The target is an HD domain-containing protein from Pleosporales.

Target sequence: MQTRILATITVPNTPSITAAIAYTREQVAPQTFNHVMRSWLIGMASVSRLPTSLTSSLDLEAFAVAAILHDLGWSHNADLVTHDKRFEVDGANAARAFLLEQGWDVDRAQKVWDAIVLHTIPSIAAHASLLTALVSTGVMTELASPDVTRDMFGPDLVQATQDEWEAINRDFPREGLKGHLNETLIGLCRSKPEGVYGTWVAGYGEKFLGGEGWVDKRKGVDLIEGLTRE

Starting nanobody, numbered sequentially along the chain: QVQLQESGGGLVQAGGSLRLSCTYSGQTLGNYLVGWFRQAPGKERETVATILGGVSFTQYADAVKGRFTISRDNAKDTVYLEMNSLKPEDTAVYYCASINLFSSSDEFDNWGQGTQVTVSS

All structures and effects here are computed, not measured, with each outcome reflecting how a prediction rates the interface.

Trial 1 makes the replacement L52Y in the binder's CDR2, where leucine rests against target T18. Predicted affinity decreases, so the starting design remains the parent sequence. The variant has no reliable modelled placement, but the aromatic ring may be too bulky for this spot against a target helix.

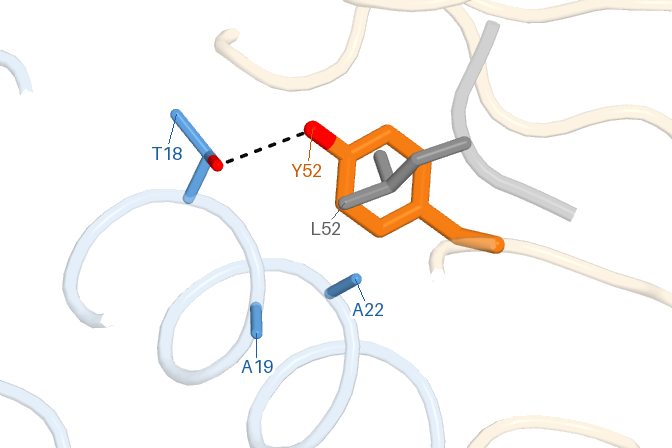
L52Y beside target T18, A19 and A22, with the old side chain in gray, the new one in orange and target residues in blue. Dashes in these pictures mark polar contacts in a single prediction; the discussion ignores those that don't recur across predictions.

Trial 2 tries D106N in CDR3, where aspartate lies against target P30. The variant is a better predicted binder and becomes the parent sequence. Asparagine keeps the P30 contact and adds a hydrogen bond to target R25. That bond may explain the gain, since the neutral amide makes it without needing extra room.

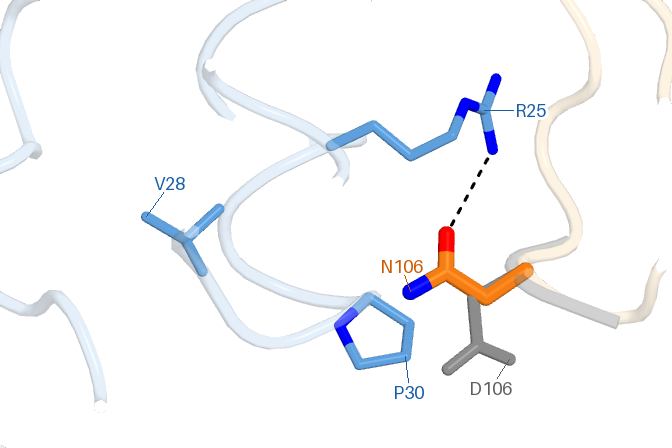
D106N with target R25, V28 and P30.

Trial 3 combines L52M, Q59Y, I99Q and S104T. In the parent sequence, L52 touches target T18, while Q59 hydrogen-bonds to the backbone of target A22 and leans on E26. Binder I99 grazes target R25, and S104 meets target F172 while its backbone bonds to N34. Predicted binding is much weaker. No dependable pose emerges, so although losing the glutamine's hydrogen bond is a plausible cost, no single replacement can be blamed.

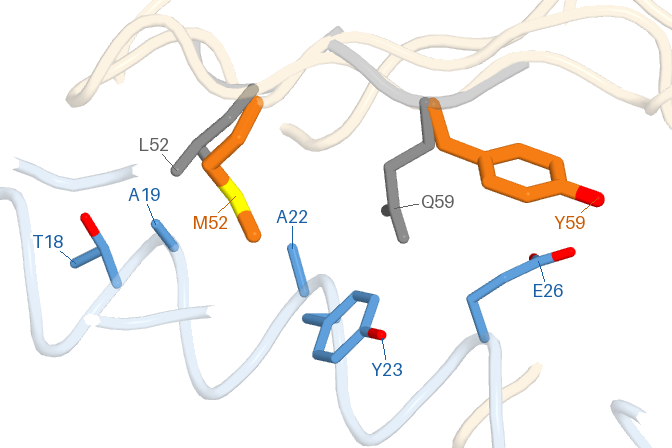
Q59Y and L52M overlaid on the parent's pose, with target T18, A19, A22, Y23 and E26.

Trial 4 introduces L33I, L101I, F102H and N106L. L33, in CDR1, only brushes target A22 and R25. In CDR3, L101 sits against target T18, I21 and A22 and bonds through its backbone to R25; F102 covers target R4, L6 and I21; and N106 engages target R25 and P30. Predicted affinity decreases sharply, and the new contacts are uncertain. Histidine is more polar than phenylalanine, isoleucine branches closer to the backbone, and leucine cannot make asparagine's hydrogen bond, any of which could contribute.

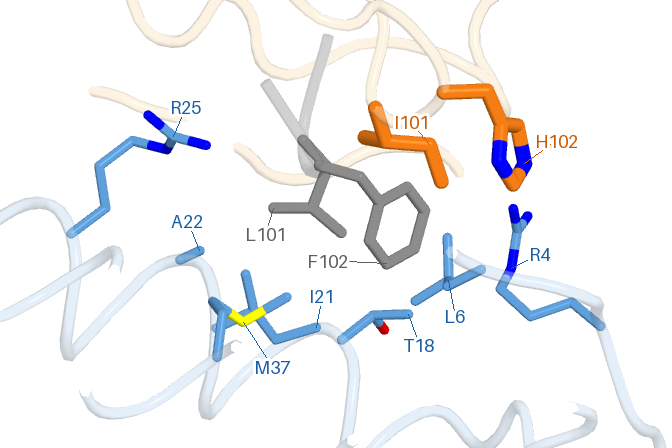
F102H and L101I overlaid on the parent's pose, near target R4, L6, T18, I21, A22 and R25.

Trial 5 applies L52Y with N106 now present, again replacing the leucine on target T18. This is expected to be a much weaker binder. Tyrosine still lies against T18 and finds no additional partner, so its contacts alone do not explain the drop.

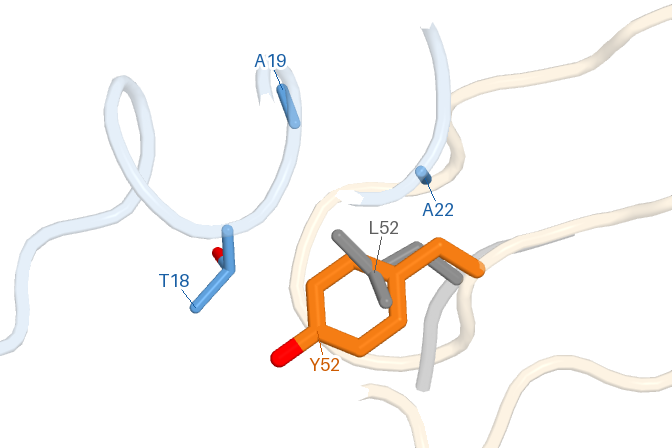
L52Y with target T18, A19 and A22.

Trial 6 makes S56G, at a CDR2 serine with no persistent target contact. The result is a far poorer predicted binder that cannot be placed with confidence. No direct contact of the serine accounts for this, but glycine's flexibility may loosen the loop that presents neighbouring binder residue F57.

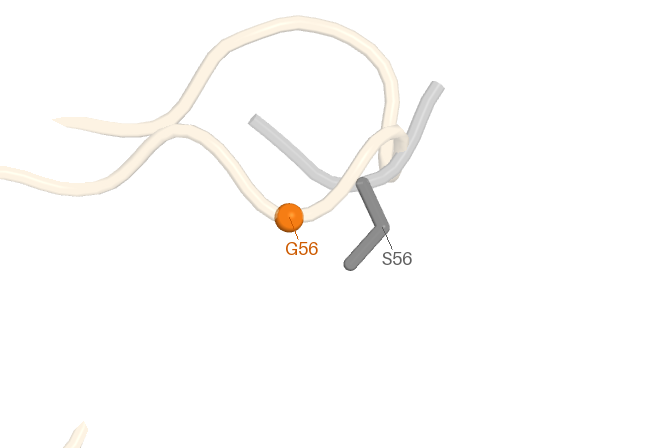
S56G, with no target residue near enough to be drawn.

Trial 7 brings together L52Q, F57T, Q59R and I99E. The F57 ring spans target A19, A22, Y23 and F98. Binder L52 touches target T18, Q59 meets target A22 and E26, and I99 just reaches target R25. Predicted affinity decreases steeply. Arginine near E26 and glutamate near R25 look complementary on paper, but there is no trustworthy pose to support either pairing. Stripping nonpolar surface from CDR2 may outweigh any attraction between charges.

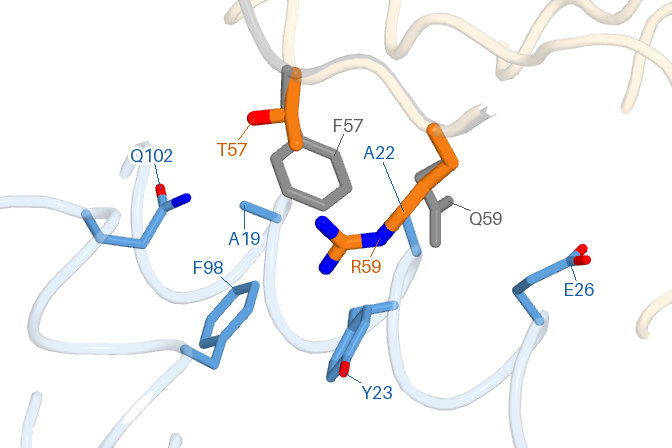
F57T and Q59R overlaid on the parent's pose, near target A19, A22, Y23, E26 and F98.

Trial 8 tests N106W, replacing the amide that bonds to target R25 and touches P30. Predicted binding is far weaker. Tryptophan spreads over target R25, A29, P30 and F33 without that hydrogen bond, and contacts shift elsewhere. Binder L52 gains target A22, and the backbone of binder N100 bonds to R25. Meanwhile, binder F57 loses A22, and Q59 trades its A22 bond and its packing on target E26 for a hydrogen bond to E26. The large ring probably nudges the nanobody into a poorer overall fit, despite touching more of the target locally.

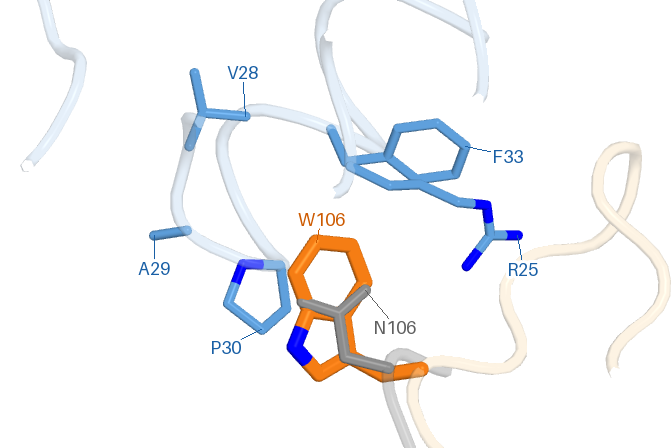
N106W with target R25, V28, A29, P30 and F33.

Trial 9 puts N106Y at the same site beside target R25 and P30. The variant is a poorer predicted binder. Tyrosine retains P30 but not the R25 bond, and binder S104 loses its backbone bond to target N34. This suggests that bulk here disturbs the adjoining stretch of CDR3.

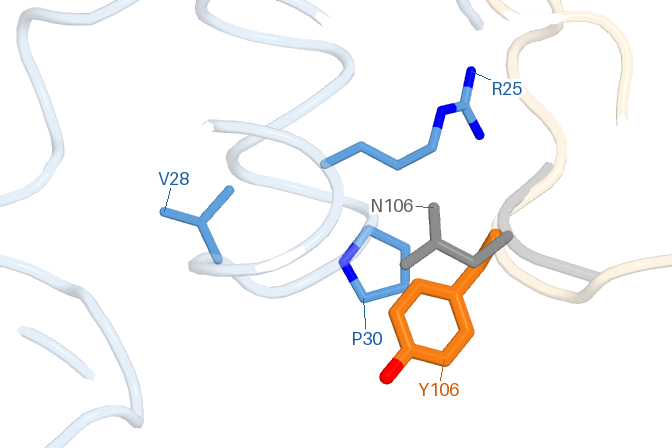
N106Y with target R25, V28 and P30.

Trial 10, N106Q, adds one methylene to the side chain contacting target R25 and P30. Predicted affinity decreases greatly, and the binding pose is uncertain. Because the amide is preserved, side-chain length seems to matter here.

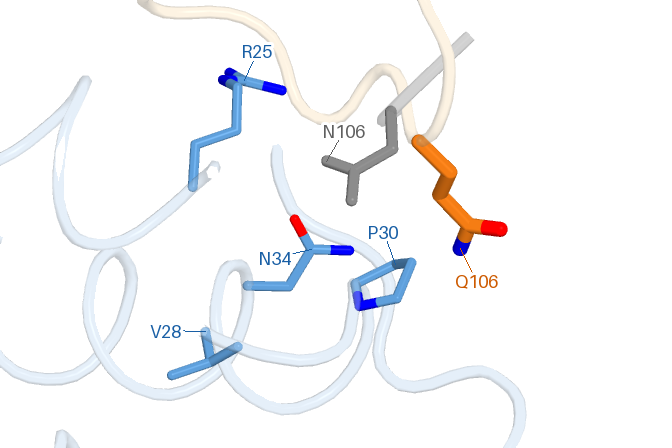
N106Q with target R25, V28, P30 and N34.

Trial 11 uses Q59G to remove the side chain that bonds to the target's A22 backbone and rests on E26. The nanobody is expected to be a far weaker binder, and it has no well-defined placement. Glycine cannot supply either side-chain interaction and may also make CDR2 less rigid.

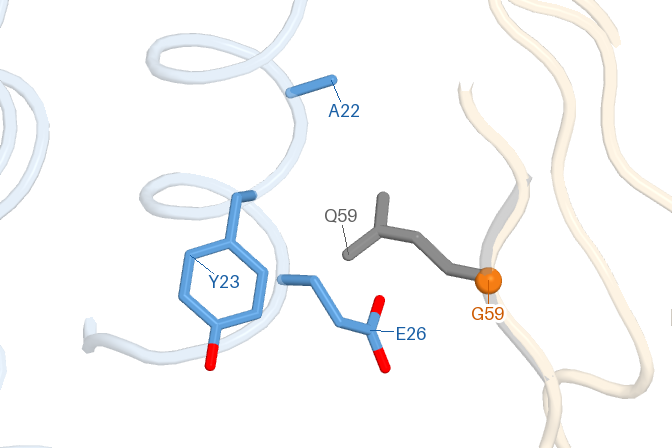
Q59G overlaid on the parent's pose, with target A22, Y23 and E26.

Trial 12 makes F108Y, at a CDR3 phenylalanine that has no consistent contact with the target. Predicted binding is stronger, and Y108 joins N106 in the parent sequence. The tyrosine only grazes target E26. Its hydroxyl may suit this polar edge, though such a faint contact does not fully explain the gain.

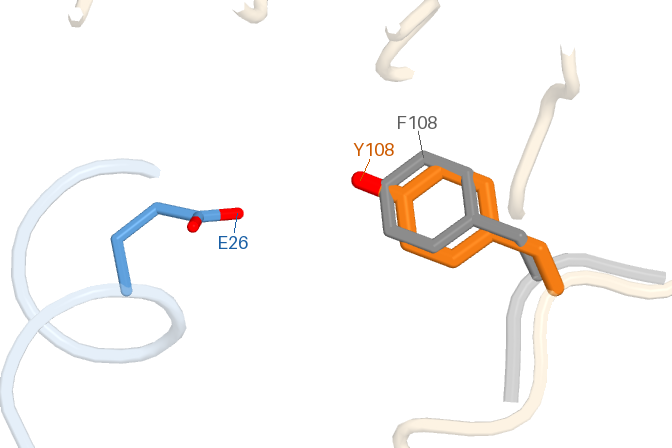
F108Y with target E26.

Trial 13 combines F57V, L101V, S104I and N106V. F57 contacts target A19, A22, Y23 and F98; L101 meets target T18, I21, A22 and R25; S104 reaches target N34 and F172; and N106 engages target R25 and P30. The combination is a much poorer predicted binder, with no reliable pose. Shrinking two central hydrophobic side chains could leave gaps, while branched nonpolar residues could distort the hydrogen-bonded part of CDR3. These effects cannot be separated here.

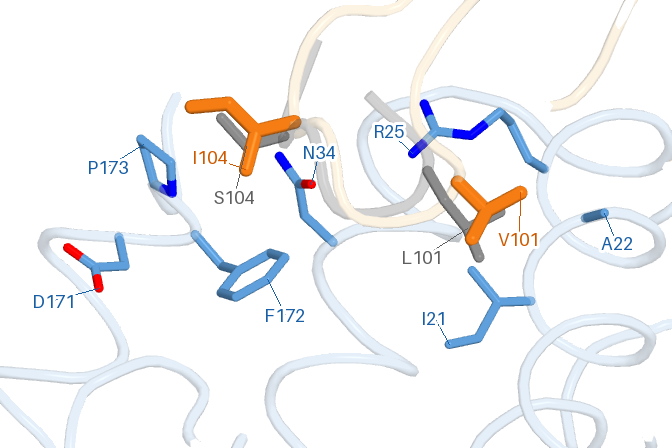
L101V and S104I near target I21, A22, R25, N34 and F172.

Trial 14 tries L52Y in the parent sequence carrying Y108, where leucine still touches target T18. Predicted affinity decreases. Tyrosine again contacts just T18, leaving the cause unclear, but losses in three backgrounds suggest that leucine's size and shape fit better.

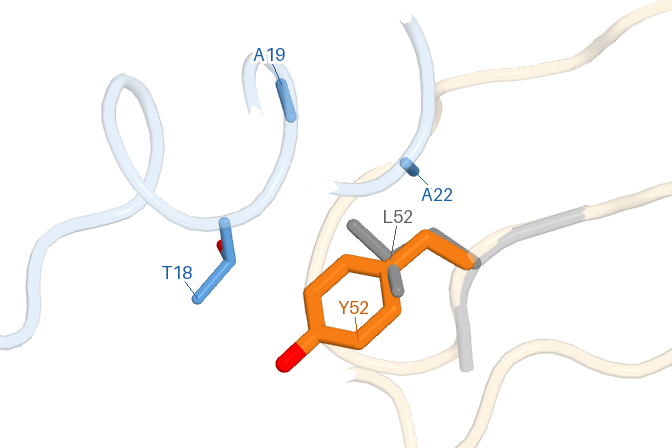
L52Y alongside target T18, A19 and A22.

Trial 15 makes N106D, returning to aspartate where asparagine bonds to target R25 and touches P30. Predicted binding is essentially unchanged, and the parent sequence keeps N106. Aspartate retains P30 without the R25 bond, so the benefit of that bond apparently depends on the surrounding sequence.

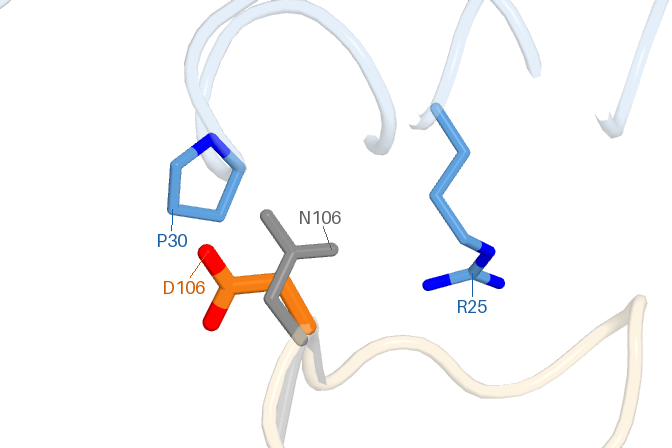
N106D with target R25 and P30.

Trial 16 combines V55S, I99L, F102Y and N106D. Beforehand, V55 in CDR2 touches target P15, I99 skims target R25, F102 covers target R4, L6 and I21, and N106 contacts target R25 and P30. Predicted affinity increases, and all four replacements are kept. S55 has no lasting target contact, while Y102 preserves the phenylalanine's partners. L99 now packs against R25, and D106 forms a salt bridge with it. Arginine offers both a nonpolar stem and a charged tip, so this pairing may explain the gain, although no individual replacement can take the credit.

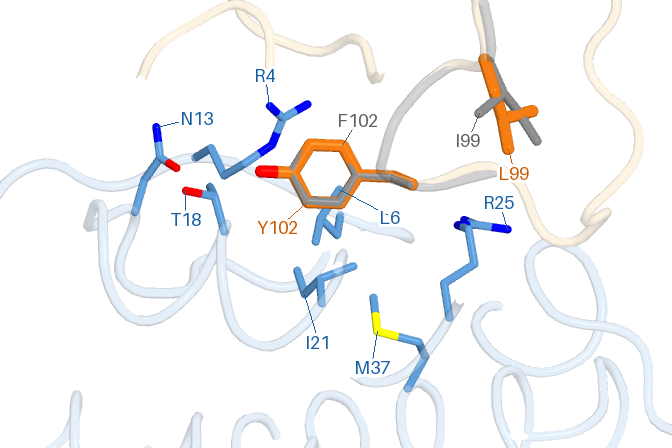
F102Y and I99L near target R4, L6, I21 and R25.

The best design comes from trial 16 and is expected to be a much stronger binder than the start. It carries V55S, I99L, F102Y and F108Y, with position 106 back at its original aspartate.

Final sequence: QVQLQESGGGLVQAGGSLRLSCTYSGQTLGNYLVGWFRQAPGKERETVATILGGSSFTQYADAVKGRFTISRDNAKDTVYLEMNSLKPEDTAVYYCASLNLYSSSDEYDNWGQGTQVTVSS

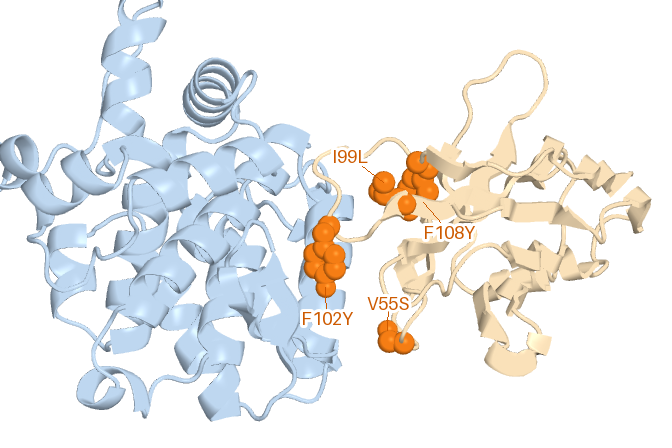
The final complex, with the target in pale blue, the binder in pale orange and side chains that differ from the start as orange spheres.

The predictions favor a binder that covers the target's helical surface from T18 to E26 and surrounds R25. In CDR2, that means leucine at 52 against target T18, phenylalanine at 57 across target A19, A22, Y23 and F98, and glutamine at 59 bonding to the A22 backbone. Binder N31 keeps its hydrogen bond to target R4, though no alternative is tested.

In CDR3, the favored design has leucines at 99 and 101, an aromatic ring at 102 over target R4, L6 and I21, and tyrosine at 108 near target E26. The backbones of binder residues 101, 103 and 105 bond to target R25, and that of 104 bonds to target N34. Position 106 does best with a short polar partner for R25, either asparagine or aspartate depending on context.

The predictions argue against tyrosine at binder position 52, glycine at 56 or 59, and longer or aromatic side chains at 106. Shrinking binder F57 or L101 also looks risky, although that evidence comes only from combined replacements.